Reading a nanobody interface one mutation at a time

The target is a putative secreted Zn-dependent protease from Gynuella sunshinyii, and the binder is a nanobody of 122 residues. Everything below, structures and outcomes alike, is computed, resting on a model's own judgement of the interface rather than on any measurement. Residues are numbered sequentially along each chain, not by an antibody scheme.

Target sequence: MLFCICLASVSANAEVIVNESYDYYRVYAERKGELLDFLNVFSPIQTDGKVFHGNTSHYINWDFQWETQDEQCLITAITVTADITFTLPEIYTFSDEVSAIWNQWYPKLVAHENTHADYAIQTAREIEQSIRDLPSYPDCDQLRAEVHTVAEQRMNRLNQMNKEYDLQTNHGETEGAWLKSYL
Starting design: QVQLVETGGGLVQAGGSLRLSCAASGNTSSILLMGWYRQAPGKQRELVAAIYVPGYTEYADSVQGRFTISRDNAKNAVYLQMNSLTPEDTAVYFCNARSPSPDDDYGVDQYWGQGTQVTVSS

Modelled complex:
């Protein structure tokens, strides 16, 4: 008997789509002494009375198609979309002092938020791969359930990675992402 | 320590106008930013407009050009003039005030009114 089939799998049509968008909030300050207070008050990013100055949110969606072949249900198409939104401040000032402080600090804030975005993009790629690597199943309801299971496991890992990163860096403080360090 | 009281909500036909008022009382001297948020049934609360001293303003895209926020510091009051209203503007409107927390470099004290209903009929 030949299993020469070589385990030849049907090639799924697959792609990962990354969309990035920016939601800026405006900060007006003309003196170093008011910059932190104004940044805190204008920030929309507040949890339990604590203010954050940058945020990366993600929405990852997986769409797939399947077919029955030889009484087996298998994936034939996959699209994973990662929609990433940055919430970041935008400075409006005539002060050279405020501008200089901003220019030292702001790239570090952006770098911290970009790490969160990188995790989301990596996760989207891993979801696509995990779905593509699923075996065939006799029951298409089982295939659909396994798709969501492997994708949700990756989403749970992403949430853990983001929490661990922020815990380890103290929300970017160790990376220079806190404005107070430049005041 | 800061109390906010909204007035001016009500029922209005599409294309109409309303003016919301919010009076702040209590320890108001530290308030930097005042504004209006709204929450429609089944939706999250969203920013409508904000104003800070001295008079810088922000608006949600959906209300730009139709709504005007203003502030009277002598009365500790903020106003929202709403023109060209549509049914999509139907929501509870909340007054908001924000001040820096004096003992926390990353804290904000935030105050909310009880909300006033705005209903725009078609």
């Amino acid at each position: 008997m030949l299993f020469c089939i070589c385990l030849a799998s049907v090639s799924a049509n697959a792609e990962v789509i990354v969309n990035e968008s920016y939601d800026y909030y405006r900060v007006y300050a003309e003196r170093k002494g008011e910059l932190l207070d104004f940044l805190n008050v204008f920030s929309p990013i507040q949890t339990d009375g604590k203010v954050f100055h940058g945020n990366t949110s993600h929405y990852i969606n997986w769409d797939f198609q399947w077919e029955t072949q030889d009484e087996q249900c298998l994936i034939t198409a996959i699209t994973v979309t990662a929609d990433i939104t940055f919430t970041l401040p935008e400075i409006y000032t005539f002060s050279d002092e405020v501008s200089a402080i901003w220019n030292q600090w702001y790239p570090k804030l952006v770098a911290h938020e970009n790490t969160h975005a990188d995790y989301a993009i990596q996760t989207a790629r891993e979801i696509e791969q995990s779905i593509r690597d699923l075996p065939s199943y006799p029951d298409c309801d089982q295939l659909r359930a396994e798709v969501h299971t492997v994708a949700e496991q990756r989403m749970n890992r992403l949430n853990q990675m983001n929490k661990e990163y922020d815990l380890q860096t103290n929300h970017g403080e160790t990376e220079g992402a806190w404005l107070k360090s430049y005041l | 320590q800061v109390q906010l009281v909204e007035t001016g909500g009500g029922l209005v036909q599409a294309g109409g106008s309303l003016r919301l008022s919010c009076a702040a009382s209590g320890n108001t001297s530290s308030i930097l930013l005042m504004g209006w948020y709204r929450q429609a049934p089944g939706k999250q609360r969203e920013l409508v407009a904000a104003i800070y001293v001295p008079g810088y303003t922000e608006y949600a895209d959906s209300v730009q050009g139709r709504f005007t926020i203003s502030r009277d510091n002598a009365k500790n009051a903020v106003y929202l003039q709403m023109n060209s209203l549509t049914p999509e503007d139907t929501a509870v409107y909340f007054c908001n005030a924000r001040s820096p927390s004096p003992d926390d470099d990353y804290g904000v004290d935030q105050y909310w009114g009880q909300g006033t209903q705005v209903t725009v009929s078609s």

The starting design places all three of its loops on the target. From CDR1, binder L32 and L33 lie against target F38, V41 and F42, a greasy helical patch. From CDR2, binder Y52 covers F38 and F42, Y56 rests on target Y28, and E58 pairs its charge with target R26. In CDR3, the R98 side chain hydrogen-bonds to the target backbone at V41 and S43, while P100 sits on D37 and V41. Binder D104 and D105 form salt bridges with target K50 and K180. Binder Y106 pairs backbone to backbone with V51, and V108 lies against N40 and V51. This design is the first reference. Each round is compared with the reference of the moment, which changes only when a variant beats it.

Round 1. The mutation is Y to F at position 56, in CDR2. It comes out ahead in the prediction and becomes the reference. The old tyrosine touched only target Y28; the new phenylalanine reaches R26, V27, Y28 and F42. The likely reason is that a ring without its polar hydroxyl suits this largely nonpolar surface better.

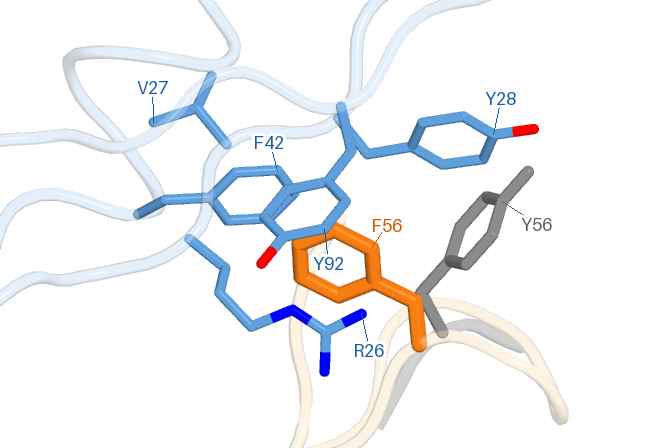
Y56F in close-up, with the old side chain gray, the new one orange and target residues R26, V27, Y28, F42 and Y92 blue. Each close-up shows one of several predicted models, with close polar atoms joined by dashes; a bond that most other predictions lack is treated as absent in the text.

Round 2. Four mutations arrive together: Y to L at position 52, G to Y at 55, F to L at 56 and R to Y at 98. Computed binding goes down sharply, and the reference stays. The model finds no dependable placement, so there are no new contacts to read. In the reference, Y52 and F56 cover target Y28, F38 and F42, and R98 bonds to the backbone of V41 and S43. Swapping two aromatic rings for leucines probably weakens that cover, though the round cannot separate the four changes.

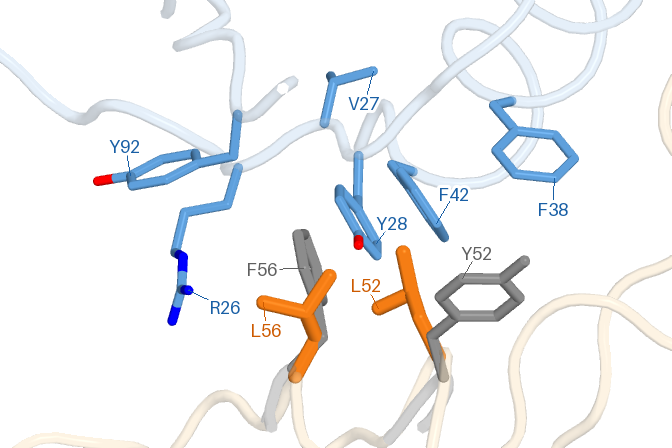
Y52L and F56L, laid onto the earlier design's pose, near target residues R26, V27, Y28, F38, F42 and Y92.

Round 3. Here Y becomes G at position 52, S becomes A at 99, D becomes K at 104 and D becomes G at 105. The set is predicted to be severely damaging, and the reference is kept. Again the model cannot settle the complex. Binder D105 had held target K180 by a salt bridge, and D104 lay near K50. Removing one acid and reversing the other plausibly hurts beside these target lysines, but losing the Y52 ring may matter as much.

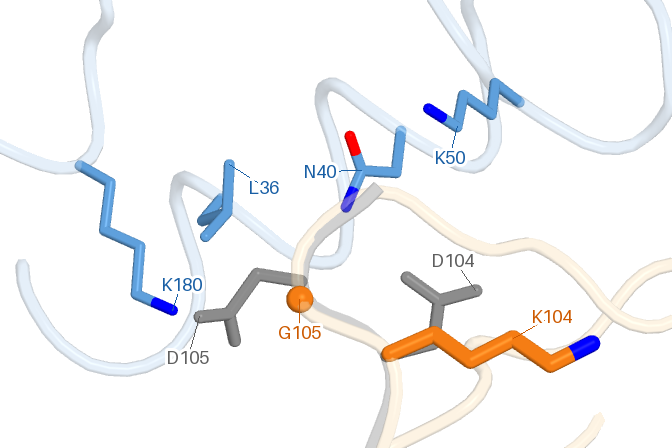
D105G and D104K, with target residues L36, N40, K50 and K180.

Round 4. The combination is L to D at position 33, V to G at 53, F to A at 56 and V to I at 108. It is expected to reduce affinity greatly, so the reference does not move. No trustworthy pose emerges. Binder L33 had been lying on target V41 and F42, where a charged aspartate is probably a poor fit. F56 also loses its whole ring, V108 is replaced by a bulkier residue, and V53 had no steady contact to begin with. The blame cannot be divided.

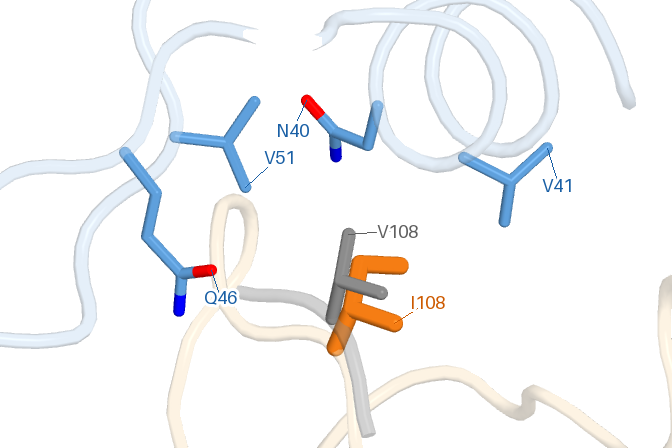
V108I, with target residues N40, V41, Q46 and V51.

Round 5. Three mutations are made: Y to F at position 52, R to K at 98 and Y to D at 106. Computed binding is essentially unchanged, and the reference stays. F52 keeps every contact of the old tyrosine, on target Y28, F38 and F42. K98 loses the hydrogen bonds to the target backbone and only grazes V41 and S43. D106 gives up H53 and W178 but lies against K50, and its backbone pairing with V51 survives. An acid beside a lysine may offset some of what is lost.

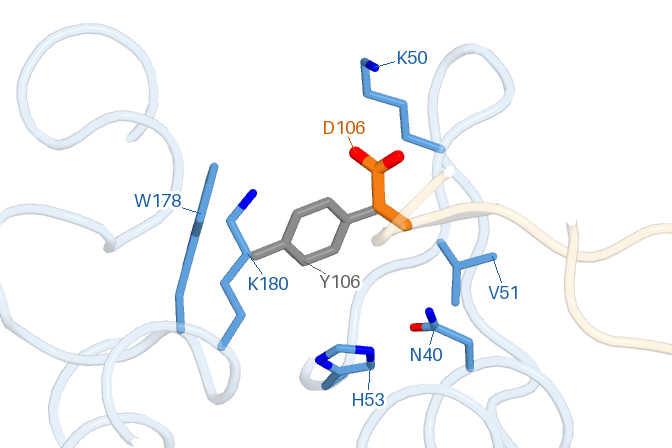
Y106D, with target residues N40, K50, V51, H53, W178 and K180.

Round 6. The mutations are L to M at position 33, E to R at 58 and V to A at 108. Together they are predicted to be advantageous, and the variant is the new reference. At 58 the charge flips and so does the partner: E58 paired with target R26, while R58 forms a salt bridge with target D23 and also covers P44. M33 and A108 touch less than their predecessors, and R98 no longer bonds to V41. Elsewhere, F56 gains Y92 and P100 gains F38. The new salt bridge is a plausible source of the gain, but no variant isolates it.

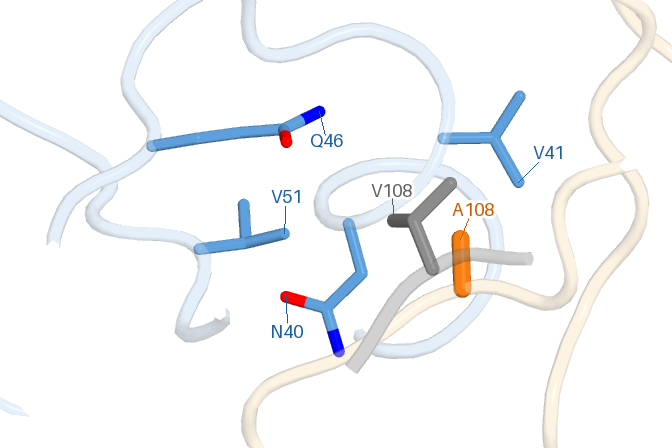
V108A, with target residues N40, V41, Q46 and V51.

Round 7. This variant carries Y to L at position 52, R to H at 98 and P to F at 102. It comes out far behind in the prediction, leaving the reference in place. No reliable pose is available. In the reference, Y52 lies on target F42, R98 bonds to the backbone of S43, and P102 merely skirts D37. Leucine at 52 again removes an aromatic ring facing F42, which may contribute, though the other two changes could be just as costly.

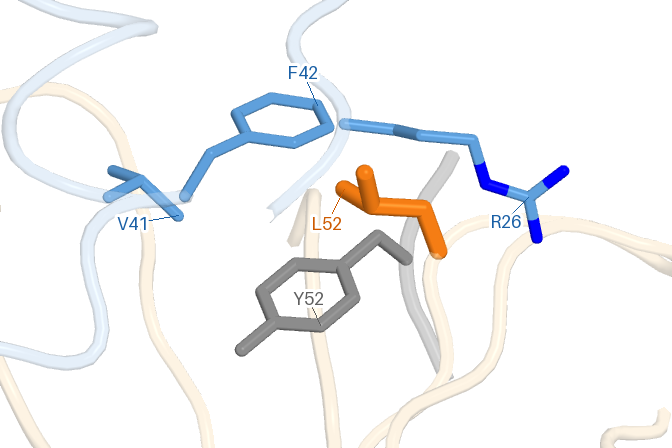
Y52L, laid onto the earlier design's pose, near target residues R26, V41 and F42.

Round 8. Now Y goes to F at position 52, R to T at 98, D to N at 104 and Y to W at 106. The combination is expected to hurt badly, and the reference holds. The model offers no firm complex. Y106 had touched target K50 and W178 while its backbone paired with V51; tryptophan is larger and may not fit there. Threonine at 98 is also much shorter than arginine and uncharged. Y to F at 52 was tolerated in round 5, so it is a less likely culprit.

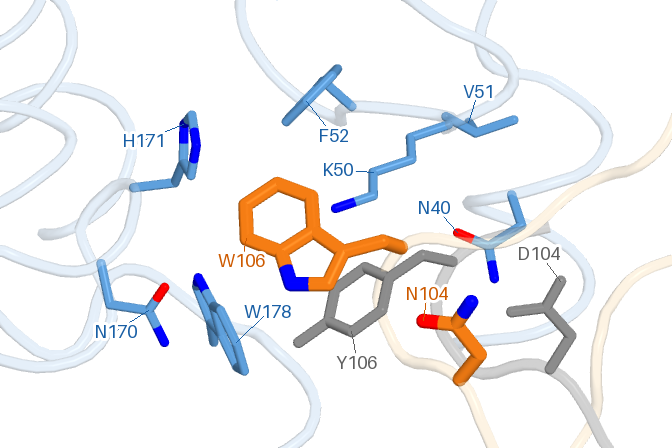
Y106W and D104N, with target residues N40, K50, V51, F52, N170, H171 and W178.

Round 9. The mutations are Y to F at position 52, R to K at 98, S to N at 101 and Y to D at 106. Affinity is expected to be enhanced, and this variant takes over as the reference. F52 stays on target F42, and D106 keeps both K50 and the backbone pairing with V51, a sensible place for a negative charge. Yet K98 loses the bond to S43, N101 still only brushes D37, and binder Q110 loses a hydrogen bond to target Q46. The contacts therefore do not fully explain the gain. Three of these mutations made no difference in round 5; both the added N101 and the changed background could account for the contrast.

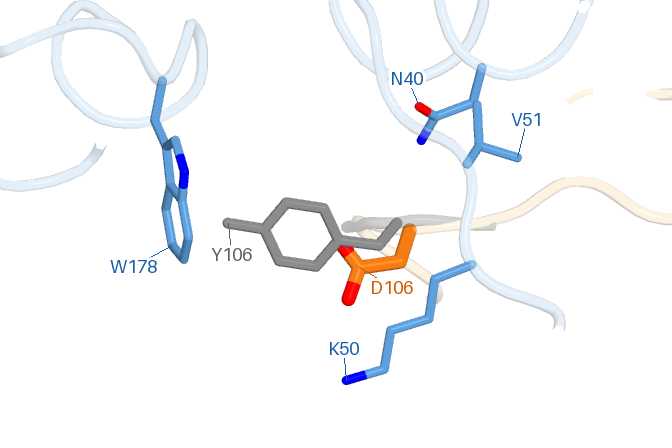
Y106D, with target residues N40, K50, V51 and W178.

Round 10. A single mutation, T to S at position 57, is predicted to be severely damaging, and the reference stays. T57 only grazes target R26, and the variant has no dependable pose. The change removes one methyl group, and nothing in the contacts explains so large a drop.

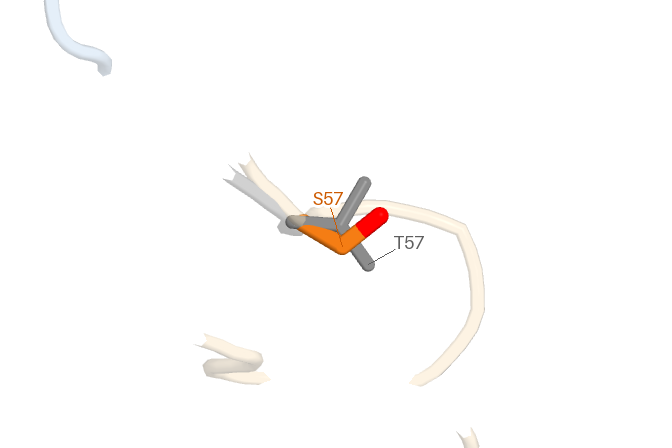
T57S, laid onto the earlier design's pose, with no target residue close enough to be drawn.

Round 11. Four mutations are combined: F to S at position 52, P to A at 54, T to L at 57 and D to Q at 105. Computed binding goes down, and the reference is retained. This time the pose can be read. S52 still meets target F42 and A54 still meets Y28. Q105 keeps L36, K180 and its backbone bond to N40, but being uncharged it cannot keep the salt bridge with K180. That loss may matter, although binder D106 picks up a salt bridge with the same lysine and M33 gains F42.

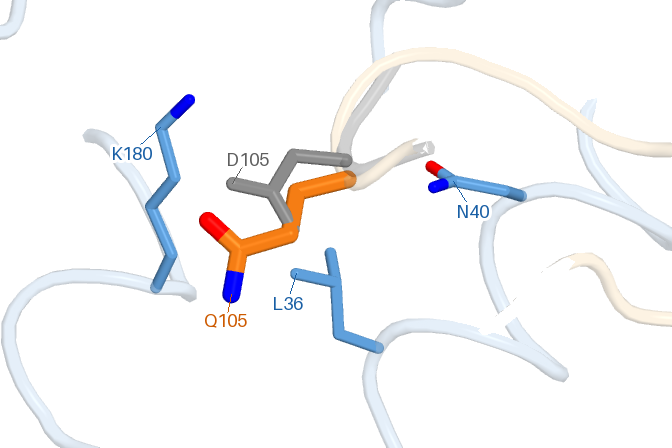
D105Q, with target residues L36, N40 and K180.

Round 12. S to A at position 99, tried alone, is predicted to be tolerated, with no real change either way; the reference stays. Both side chains only skim target V41. Both are small, which probably explains why the exchange costs nothing.

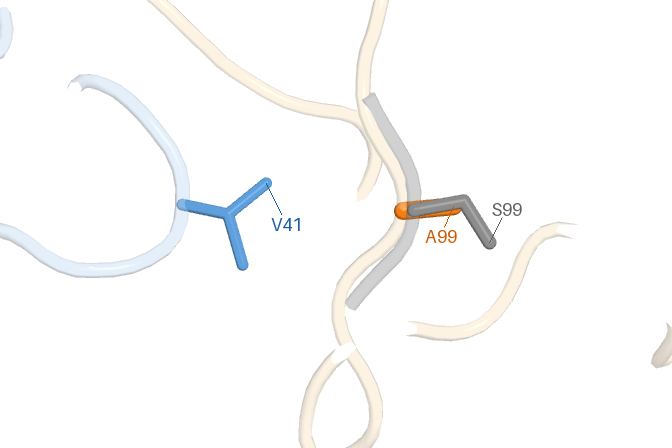
S99A, with target residue V41.

Round 13. D to N at position 104, also alone, leaves computed binding about level, and the reference is unchanged. In the starting design D104 had a salt bridge with target K50, but in this reference it only comes near N40. With no salt bridge left to break, losing the charge seems to matter little.

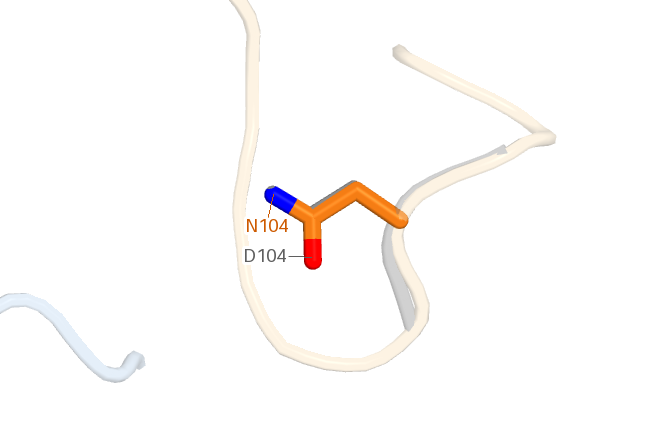
D104N, with no target residue close enough to be drawn.

Round 14. The set is L to Y at position 32, S to F at 99, P to R at 102 and D to N at 104. It is expected to reduce affinity greatly, and the reference stands. No trustworthy pose results. Binder L32 had been lying on target F38 and V41, with S99 at the edge of V41. Two large rings may crowd this spot, and R102 adds a further change. Since D104N was harmless alone in round 13, the trouble more likely lies in the other three.

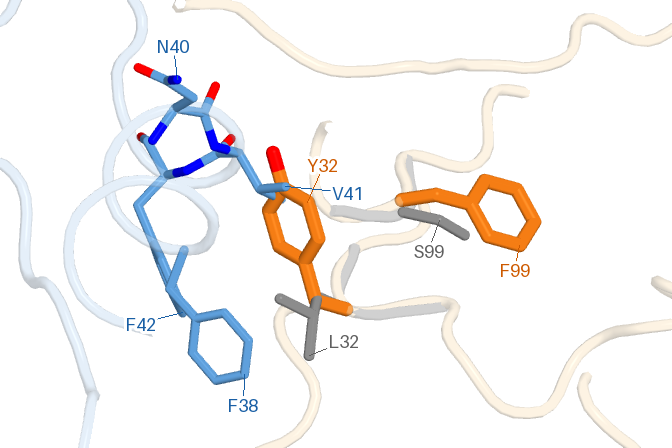
L32Y and S99F, laid onto the earlier design's pose, near target residues F38, N40, V41 and F42.

Round 15. P to D at position 100, a lone mutation, comes out far behind in the prediction, so the reference stays. P100 had covered target D37, F38 and V41. An aspartate there probably suits neither the nonpolar F38 and V41 nor the like charge of D37. The model no longer gives a firm pose.

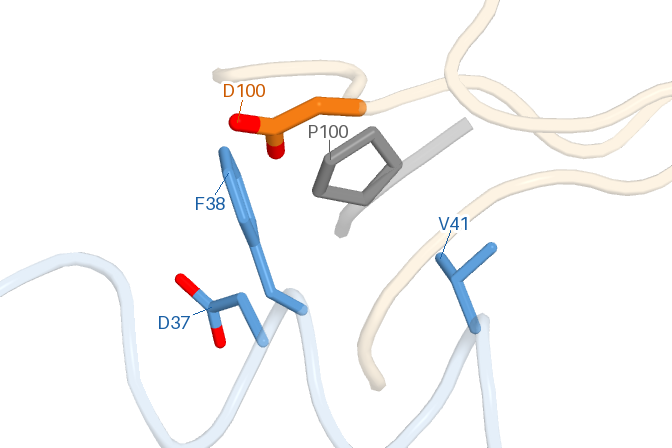
P100D, laid onto the earlier design's pose, near target residues D37, F38 and V41.

The best design is therefore the one from round 9, predicted to be far better than the start. It carries M33, F52, F56, R58, K98, N101, D106 and A108.

Final design: QVQLVETGGGLVQAGGSLRLSCAASGNTSSILMMGWYRQAPGKQRELVAAIFVPGFTRYADSVQGRFTISRDNAKNAVYLQMNSLTPEDTAVYFCNAKSPNPDDDDGADQYWGQGTQVTVSS

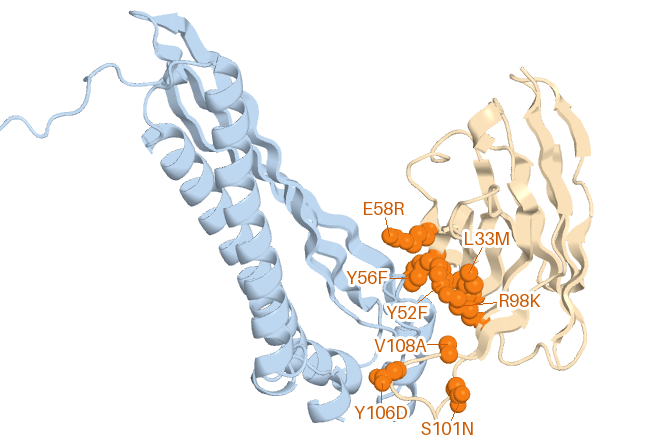
The whole final complex, with the target pale blue, the binder pale orange and the side chains that differ from the start shown as orange spheres.

What does this target want from a binder? The predictions favor nonpolar cover over the patch formed by target Y28, F38, V41 and F42. Binder position 56 is the clearest case: phenylalanine beats tyrosine on its own, and the sets that put leucine or alanine there fail. Position 52 appears to want a ring, tyrosine or phenylalanine, since every set with leucine, glycine or serine falls behind. Leucine at 32 and proline at 100 serve the same patch, and the proline should be kept, because aspartate alone is enough to undo the prediction.

Around the patch, charge should be matched. Acids suit target K50 and K180: keep D105, and consider aspartate at 106, which was neutral in one set and part of a gain in another. Arginine at 58 can reach target D23, though its benefit was never isolated. At 98, lysine is acceptable in the sets tried, while tyrosine, histidine and threonine appear only in failures. Small residues are the safer choice at 99, and alanine at 108 belongs to a winning set. Position 104 tolerates asparagine, but lysine appeared there only in a failed set.

Avoid placing acids against the nonpolar patch, and be wary of large side chains at 99 and 102. Leave T57 alone, even though its contacts do not say why.